Heavy and light chain substitutions in an antibody Fv against T cell receptor beta variable 6-2

Target, T cell receptor beta variable 6-2: MSLGLLCCGAFSLLWAGPVNAGVTQTPKFRVLKTGQSMTLLCAQDMNHEYMYWYRQDPGMGLRLIHYSVGEGTTAKGEVPDGYNVSRLKKQNFLLGLESAAPSQTSVYFCASSY

Starting antibody, heavy then light variable domain, each numbered sequentially: VH: QVQLVQSGAEVKKPGSSVKVSCKASGGSFRADEFSWVRQAPGQGLEWMGSIQLVLDKINYAQKFQGRVTITADESTSTAYMELSSLRSEDTAVYYCARRDIFQREHWGQGTLVTVSS VL: DIQMTQSPSSVSASVGDRVTITCRASQGVSKGVNWYQQKPGKAPKLLIYAASYLQSGVPSRFSGSGSGTDFTLTISSLQPEDFATYYCQQVYRLRTFGQGTKVEIK

Predicted starting complex, target first:
Amino acid sequence: MSLGLLCCGAFSLLWAGPVNAGVTQTPKFRVLKTGQSMTLLCAQDMNHEYMYWYRQDPGMGLRLIHYSVGEGTTAKGEVPDGYNVSRLKKQNFLLGLESAAPSQTSVYFCASSY
Amino acid sequence: QVQLVQSGAEVKKPGSSVKVSCKASGGSFRADEFSWVRQAPGQGLEWMGSIQLVLDKINYAQKFQGRVTITADESTSTAYMELSSLRSEDTAVYYCARRDIFQREHWGQGTLVTVSS
Amino acid sequence: DIQMTQSPSSVSASVGDRVTITCRASQGVSKGVNWYQQKPGKAPKLLIYAASYLQSGVPSRFSGSGSGTDFTLTISSLQPEDFATYYCQQVYRLRTFGQGTKVEIK
Repeated sequence: MSLGLLCCGAFSLLWAGPVNAGVTQTPKFRVLKTGQSMTLLCAQDMNHEYMYWYRQDPGMGLRLIHYSVGEGTTAKGEVPDGYNVSRLKKQNFLLGLESAAPSQTSVYFCASSY
Repeated sequence: QVQLVQSGAEVKKPGSSVKVSCKASGGSFRADEFSWVRQAPGQGLEWMGSIQLVLDKINYAQKFQGRVTITADESTSTAYMELSSLRSEDTAVYYCARRDIFQREHWGQGTLVTVSS
Repeated sequence: DIQMTQSPSSVSASVGDRVTITCRASQGVSKGVNWYQQKPGKAPKLLIYAASYLQSGVPSRFSGSGSGTDFTLTISSLQPEDFATYYCQQVYRLRTFGQGTKVEIK
């Protein structure tokens, strides 16, 4: 029996902040069993070219999972294994976990820039 | 919590080089973008270039291309800017600035570099 | 590099006045404009990013607008602590500051 625990949390400390962030993440919090799938959505209204997905873990800081330099393109970051991404619209950058693993318990942040 | 501490003021002769350091604490050194901006006495702000280690991304303003070198040392959390072939018009306060993934900015205290004969 | 032209170069104003500073880019920069405040002897302070988003801790009397080539910073009711030099900066392709606008006491 493996009830994989637990907590893929998305913190957007700047995003979870108010009106002046320009970036939203959905969902903000999720608990998954091992093997479940999940998609995190990042949306930005700043017309940014670059979009990024990071994970933050105790003692390791922010590590880049994947990024995108423009609509229709994606690239691998520092720790891409076990994740996929989609940039079909310039405003949206999706992070997918096809089969959640315990090692993917983390706080996830998206970011954007020119 | 996040701080940028720059190296001290320097006096240089024309034709020499200067290397200014910017020690960072807190935040994510690799993910954050470090920029260098200078300001001559009584003048405006002038962007020189930037580095973002996570993407291996280094950029320079056209005006400084060939004279400026921007580097960073992750093991010491220190960014560097080196300006060569100094001229009197390079006399300025040199700032480092750090922008995190949440668009928050922090600036160092500035480093006065004086170029005189 | 993209040029940023600020206007006016200086403004003489009284406490309570509405102050408007404009910035024009030499080519389209989308919403990629920041606004900074700088007081003498201090590092610049980011006020507005992405043309219109107010940085945390910045008073709501500051606002920004624009897209493409024309951008505006507005101070709706000038306060004593707002006398400073203001800079626009494009961040769309590399970064370029405008030449600055000094806001001083009438």

Every structure and every outcome below is computed, not measured; the binding changes come from the interface score a structure prediction model gives each variant.

Round 1 combines heavy R30Y and L55N with light Y53Q. Predicted affinity decreases sharply, so the starting design remains the parent sequence. In that parent, heavy R30 (CDR-H1) forms a salt bridge with target E78, heavy L55 (CDR-H2) packs against target Y50, Y52 and Y67, and light Y53 (CDR-L2) rests on target A21, G22 and M46 while hydrogen-bonding to D45. The variant has no reliably modelled pose, so its new contacts cannot be read. One plausible factor is that asparagine puts a polar group where leucine had met three tyrosines.

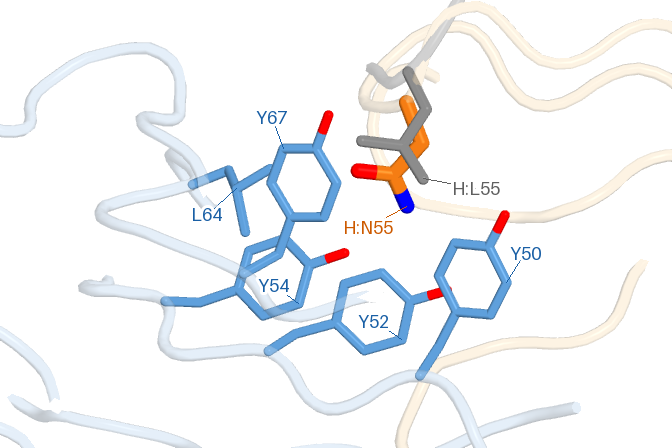
Close-up of heavy L55N laid onto the earlier pose, with the old side chain in gray, the new one in orange and target residues Y50, Y52, Y54, L64 and Y67 in blue. In every panel, a dashed line is a polar contact in that particular model; the text goes by what most predictions agree on, which may be fewer bonds.

Round 2 brings together heavy L55I, heavy Q103H and light S30D. This variant is predicted to strengthen binding, and all three substitutions carry forward into the new parent sequence. Heavy I55 keeps the contacts with target Y50, Y52 and Y67. In CDR-H3, Q103 had hydrogen-bonded to the backbone of target S112, whereas H103 only grazes N20, H48 and S112. In CDR-L1, light D30 keeps the hydrogen bond to target N47 but gives up S30's contacts with Y114. Elsewhere, heavy Q52 gains a hydrogen bond to target Y52, and heavy K57 gains packing on Y50 and a hydrogen bond to the backbone of Y114. These new CDR-H2 contacts may outweigh the losses, though the three substitutions cannot be separated.

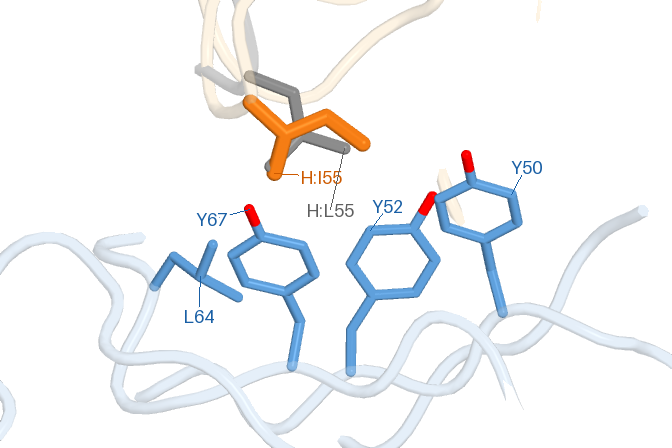
Close-up of heavy L55I with target residues Y50, Y52, L64 and Y67.

Round 3 consists of heavy R99P, light D30E and light Y49N. The result ranks far lower, and the parent sequence is unchanged. Light D30 had hydrogen-bonded to target N47; heavy R99 (CDR-H3) and light Y49 (framework) had made only slight contact, with target S113 and with N20 and A21 respectively. No dependable pose emerges for the variant. Glutamate keeps the negative charge of aspartate, so its extra length may be what fits poorly beside N47, but either of the other changes could be responsible.

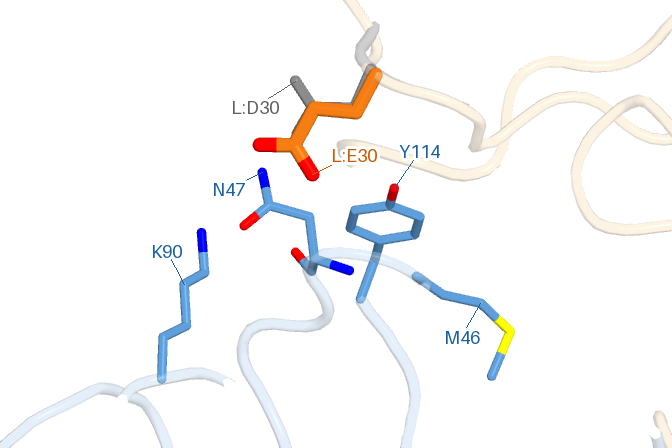
Close-up of light D30E laid onto the earlier pose, with target residues M46, N47, K90 and Y114.

Round 4 pairs heavy I101L and F102L, neighbors in CDR-H3, with light Y49S. Predicted binding is much weaker, and none of the three is kept. Heavy I101 had packed on target Y54, L62, F109 and A111, and heavy F102 on V19 and F109. The antibody now adopts a different pose, in which L101 meets target Y50 and Y67, L102 has no lasting contact, and light S49 lightly touches A16. Replacing the aromatic ring at 102 may loosen the hold on F109, although the shifted pose blurs any single cause.

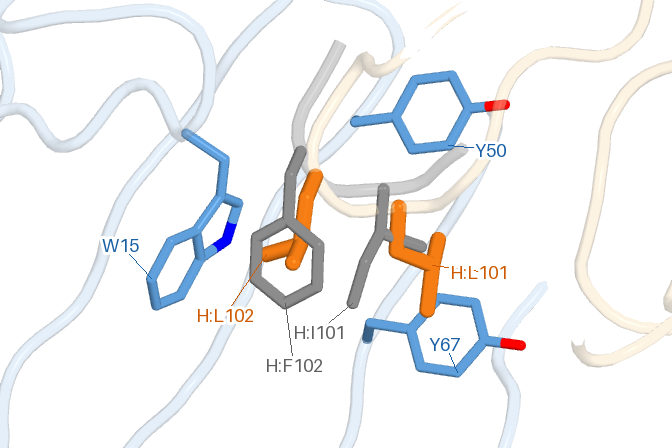
Close-up of heavy I101L and F102L, the old binder laid onto the new pose, with target residues W15, Y50 and Y67.

Round 5 joins heavy Q52K and L53P, both in CDR-H2, to light K31Y in CDR-L1. The variant scores below the parent sequence, which stands. Heavy Q52 had hydrogen-bonded to target Y52. In a different pose, K52 forms a salt bridge with target E49, packs on Y50 and hydrogen-bonds to the backbone of V69. Position 53 touches nothing consistently before or after, and light residue 31 stays at the edge of target Y114. The lysine's contacts look richer, so the lower rank probably reflects the changed pose as a whole.

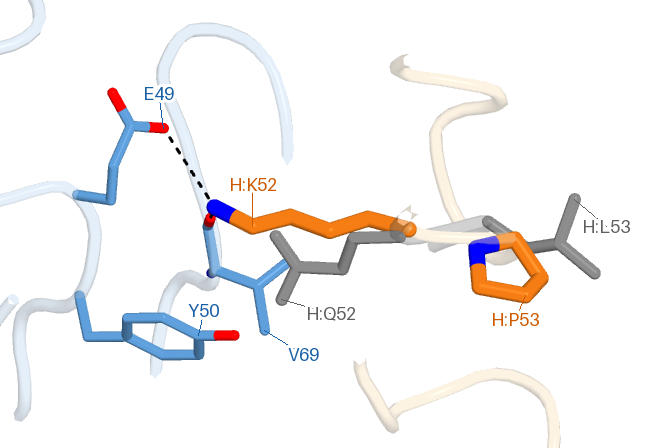
Close-up of heavy Q52K and L53P, the old binder laid onto the new pose, with target residues E49, Y50 and V69.

Round 6 puts heavy S28I and I55L together with light D30S. It is predicted to weaken binding greatly, and the parent sequence stays in place. Heavy S28 (CDR-H1) had packed on target L62, heavy I55 on Y50, Y52 and Y67, and light D30 had hydrogen-bonded to N47. The model gives no trustworthy pose for the variant. Two of these substitutions restore starting residues, which fits a preference for isoleucine and aspartate at those positions, but S28I came with them and may share the blame.

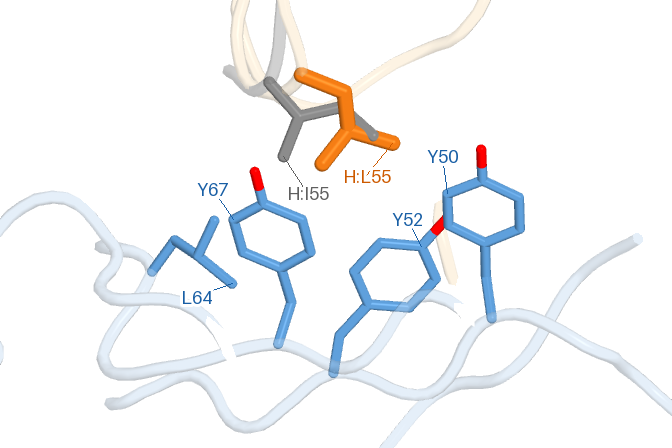
Close-up of heavy I55L with target residues Y50, Y52, L64 and Y67.

Round 7 changes three heavy chain residues: R30K, I55Y and R99F. Predicted affinity falls steeply, and nothing is carried forward. The parent's R30 holds a salt bridge with target E78, I55 packs among Y50, Y52 and Y67, and R99 only skims S113. The variant's placement is too uncertain to interpret. Lysine retains the positive charge at 30, so bulk may matter more here: tyrosine is much larger than isoleucine and may crowd the target's tyrosines.

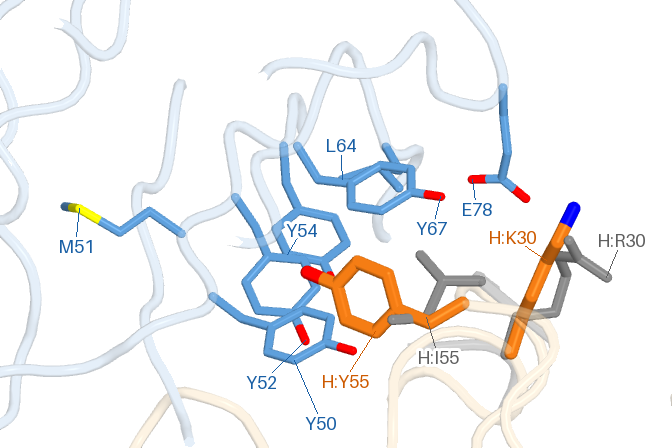
Close-up of heavy I55Y and R30K laid onto the earlier pose, with target residues Y50, M51, Y52, Y54, L64, Y67 and E78.

Round 8 tests heavy F34Y, Q52K and H103Q. The combination ranks lower than the parent sequence, which is retained. Residue 34, in CDR-H1, has no steady target contact in either form. The pose changes again: K52 has a salt bridge with target E49, packing on Y50 and a hydrogen bond to the backbone of V69, while Q103 packs on G17 and S113 and hydrogen-bonds to Y52. H103 had made only slight contact. More polar contacts do not bring a better rank, and the contacts alone do not explain why.

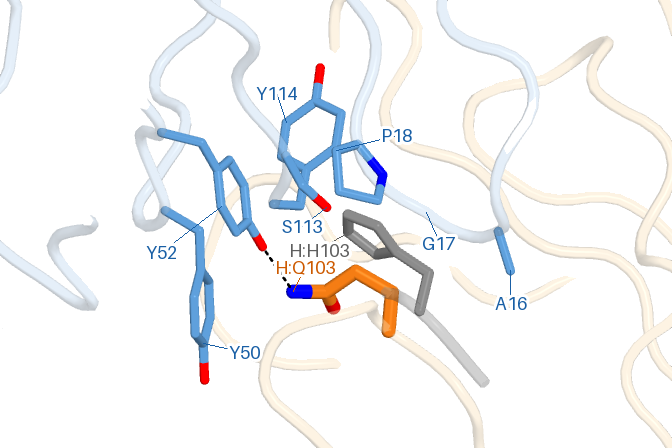
Close-up of heavy H103Q, the old binder laid onto the new pose, with target residues A16, G17, P18, Y50, Y52, S113 and Y114.

Round 9 contains heavy Q52K, L53P and R99T. Predicted binding is stronger, and all three join the parent sequence. K52 now packs on target Y52 and hydrogen-bonds to Y54, where Q52 had hydrogen-bonded to Y52. P53 still lacks a steady contact, and T99 loses R99's faint touch on S113. Heavy S28 gains a hydrogen bond to the backbone of target L62, and heavy A31 packs on L62. The light chain gives ground: A50 no longer packs on M46, and Y53 loses G22 and its hydrogen bond to D45. The firmer heavy chain contacts may compensate, but no one substitution can be credited.

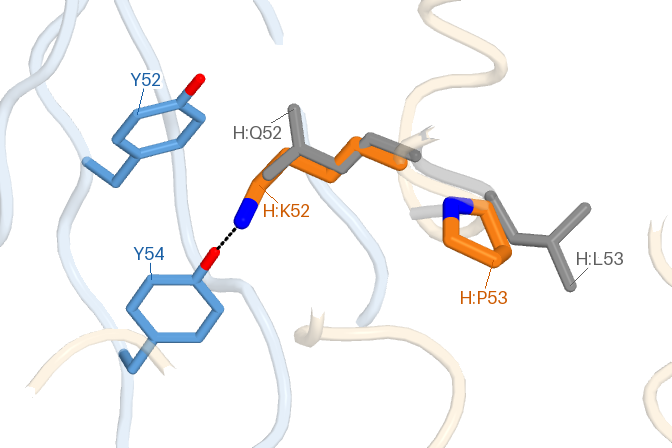
Close-up of heavy Q52K and L53P with target residues Y52 and Y54.

Round 10 groups heavy V54I and F102L with light Y53V. The variant scores far below the parent sequence and is set aside. I54, in CDR-H2, keeps V54's packing on target L64 and E78, and light V53 keeps Y53's contact with A21. L102, however, leaves F109 for P18. Loss of the aromatic contact with F109 is a possible reason, yet the otherwise similar contacts do not fully account for so large a drop.

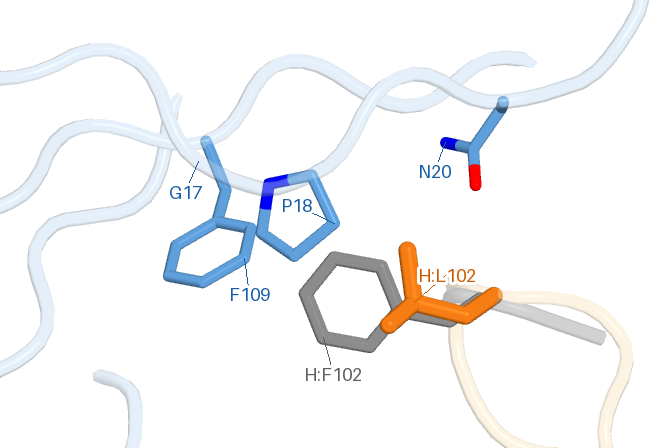
Close-up of heavy F102L with target residues G17, P18, N20 and F109.

Round 11 has heavy I55L, I101P and F102H. Predicted binding is far weaker, leaving the parent sequence as it was. L55 keeps target Y67 but loses Y50 and Y52; P101 keeps Y54 and L62 but loses A111; H102 still packs on F109. Heavy K52 also loses its hydrogen bond to Y54, and K57 its bond to the backbone of Y114. The reduced nonpolar contact at 55 and 101 may contribute, with neither position isolated.

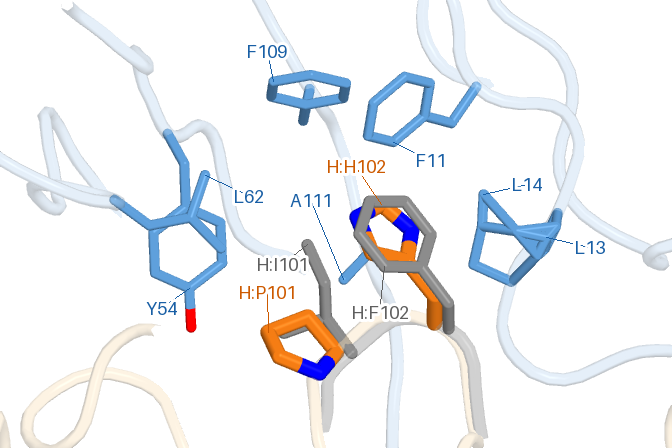
Close-up of heavy I101P and F102H with target residues F11, L13, L14, Y54, L62, F109 and A111.

Round 12 introduces leucine three times, as heavy I101L, light G32L and light Y92L. It ranks much lower, so all three are dropped. Heavy L101 retains target Y54 and L62 but not A111. Light L32 (CDR-L1) gains packing on M46 and H48, while L92 (CDR-L3) replaces Y92's packing on Y114 with passing contacts to M46, H48 and Y114. The pose shifts too. Swapping the aromatic side chain at 92 for an aliphatic one may weaken the pairing with Y114.

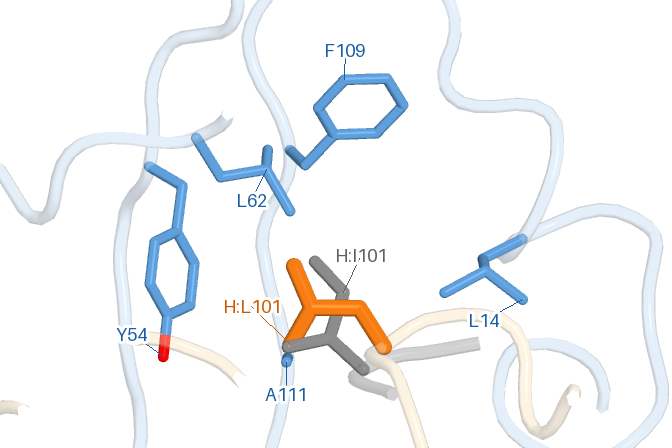
Close-up of heavy I101L with target residues L14, Y54, L62, F109 and A111.

Round 13 includes heavy I55R, F102W and R104I. The variant is predicted to weaken binding by a wide margin, and the parent sequence persists. R55 packs on target L64 and Y67 and hydrogen-bonds to Y67, but loses Y50 and Y52. W102 keeps F109 and adds L62; residue 104, in CDR-H3, lacks a steady contact in both forms. Heavy K52 loses its hydrogen bond to Y54. A charged arginine may suit this tyrosine-lined patch less well than isoleucine.

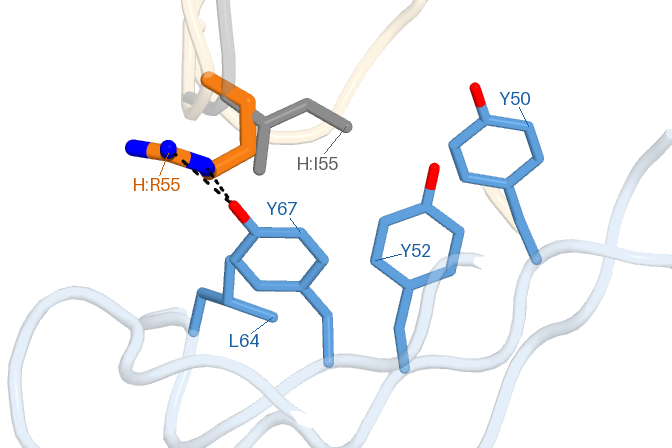
Close-up of heavy I55R with target residues Y50, Y52, L64 and Y67.

Round 14 unites heavy K52I and V54K with light A50V in CDR-L2. Predicted affinity decreases heavily, and no substitution is adopted. K52 had packed on target Y52 and hydrogen-bonded to Y54, V54 had packed on L64 and E78, and light A50 had brushed M46. The variant's pose is unresolved. Isoleucine cannot replace the lysine side chain's hydrogen bond, which may be part of the loss.

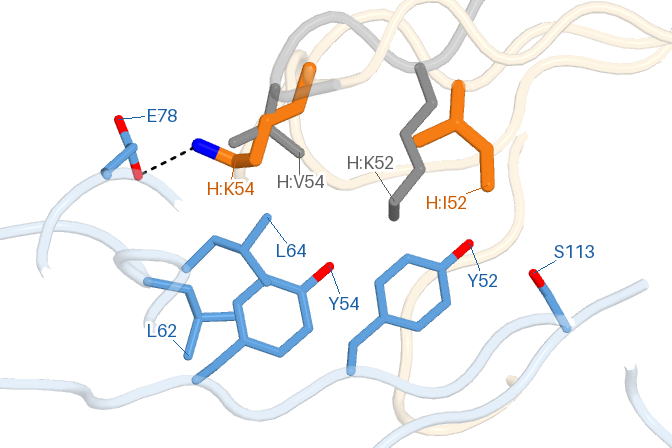
Close-up of heavy V54K and K52I with target residues Y52, Y54, L62, L64, E78 and S113.

Round 15 sets heavy V54R beside light Y53S and V91Y. Its score lies far below that of the parent sequence, which remains. V54 packs on target L64 and E78, light Y53 on A21, and light V91 (CDR-L3) makes slight contact with Y114. Again the model offers no pose firm enough to read. Arginine could in principle attract E78, but its charge may sit poorly against nonpolar L64.

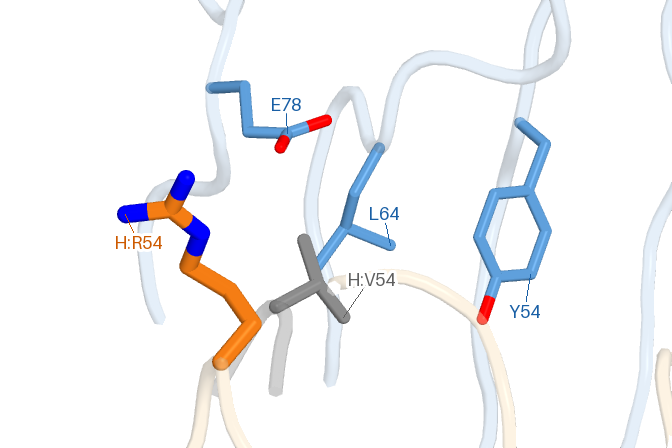
Close-up of heavy V54R with target residues Y54, L64 and E78.

Round 16 features heavy I55T, light G32L and light Y53L. Predicted binding is much weaker, and the parent sequence is kept. T55 holds only target Y67, losing Y50 and Y52. Light L32 packs on M46, and L53 merely touches A21. In the shifted pose, heavy K57 gains a hydrogen bond to S113, heavy R30 packs on E78 and light R93 packs on Y114, but light Y92 lets go of Y114. Threonine's smaller, more polar side chain may explain the thinner contact at 55.

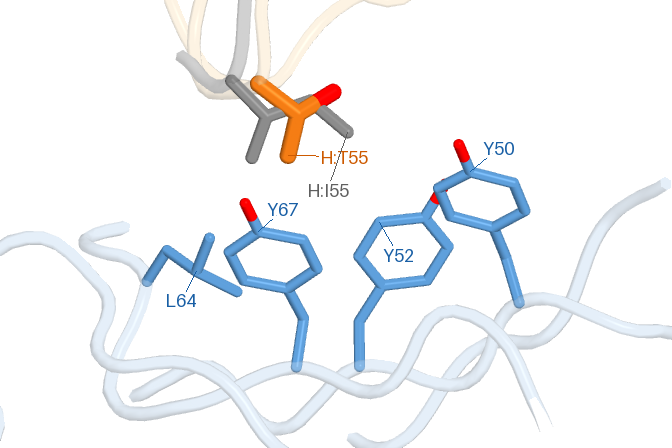
Close-up of heavy I55T with target residues Y50, Y52, L64 and Y67.

Round 17 applies heavy R30S and R104W with light A50F. The variant ranks far lower, and the parent sequence holds. S30 gives up the salt bridge with target E78 for a slight touch on L62. W104 finds no steady contact, whereas light F50 gains packing on M46, H48 and Y114. Heavy I55 loses Y52. The missing charge pair with E78 is a likely contributor, one that the added aromatic contact does not offset.

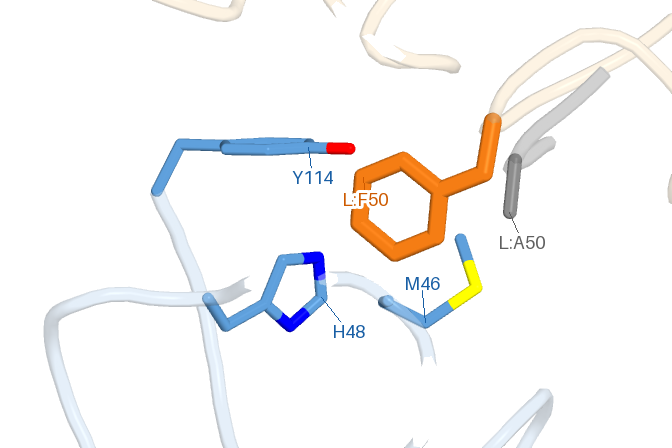
Close-up of light A50F with target residues M46, H48 and Y114.

Round 18 assembles heavy S28I, heavy V54A and light D30S. Predicted affinity drops severely, and the parent sequence is again unchanged. I28 packs on target G61 and L62 but loses S28's hydrogen bond to the backbone of L62. A54 no longer reaches L64 or E78, and light S30 trades the hydrogen bond to N47 for slight contacts with M46, N47 and Y114. Light G32 gains a backbone hydrogen bond to Y114 and light V91 packs there, while heavy A31 loses Y54 and heavy I55 loses Y52. Alanine's small side chain may simply be too short at 54.

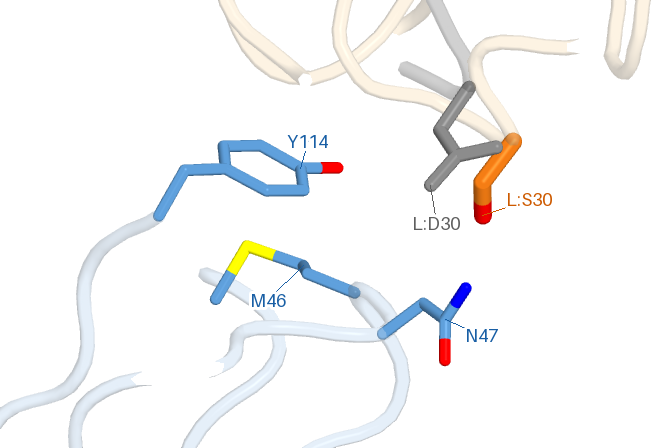
Close-up of light D30S with target residues M46, N47 and Y114.

The highest-ranked sequence overall is the parent established in round 9. It carries heavy Q52K, L53P, L55I, R99T and Q103H with light S30D, and is predicted to bind far more strongly than the starting design.

Final design, heavy then light variable domain: VH: QVQLVQSGAEVKKPGSSVKVSCKASGGSFRADEFSWVRQAPGQGLEWMGSIKPVIDKINYAQKFQGRVTITADESTSTAYMELSSLRSEDTAVYYCARTDIFHREHWGQGTLVTVSS VL: DIQMTQSPSSVSASVGDRVTITCRASQGVDKGVNWYQQKPGKAPKLLIYAASYLQSGVPSRFSGSGSGTDFTLTISSLQPEDFATYYCQQVYRLRTFGQGTKVEIK

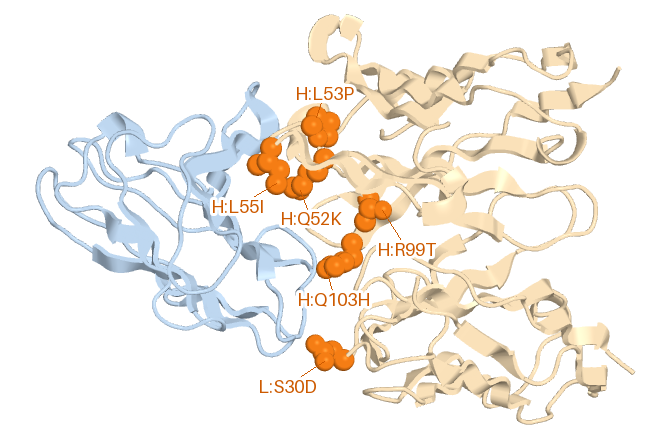
The whole final complex, with the target in pale blue, the binder in pale orange and the side chains that differ from the start as orange spheres.

Taken together, the predictions favor a binder whose heavy chain carries most of the interface. At heavy 55 they favor a compact nonpolar side chain, isoleucine above all, against target Y50, Y52 and Y67; variants with asparagine, threonine, arginine or tyrosine there all rank far lower. Valine is favored at 54, beside L64 and E78, over smaller, larger or charged replacements. In CDR-H3, isoleucine at 101 and phenylalanine at 102 suit the nonpolar and aromatic surface around Y54, L62, A111 and F109. Arginine at heavy 30 pairs with E78, and serine at heavy 28 is favored over isoleucine. Lysine at 52 helps only in some combinations: it appears in both higher- and lower-ranked variants, so the pose matters as much as the residue. On the light chain, aspartate at 30 is favored near N47, and tyrosine at 53 and 92 near A21 and Y114. The patterns to avoid are polar or bulky side chains at heavy 55, charge at heavy 54, and loss of the aromatic ring at heavy 102. Because every round changed three residues at once, these remain preferences drawn from combinations, not effects proven for single positions.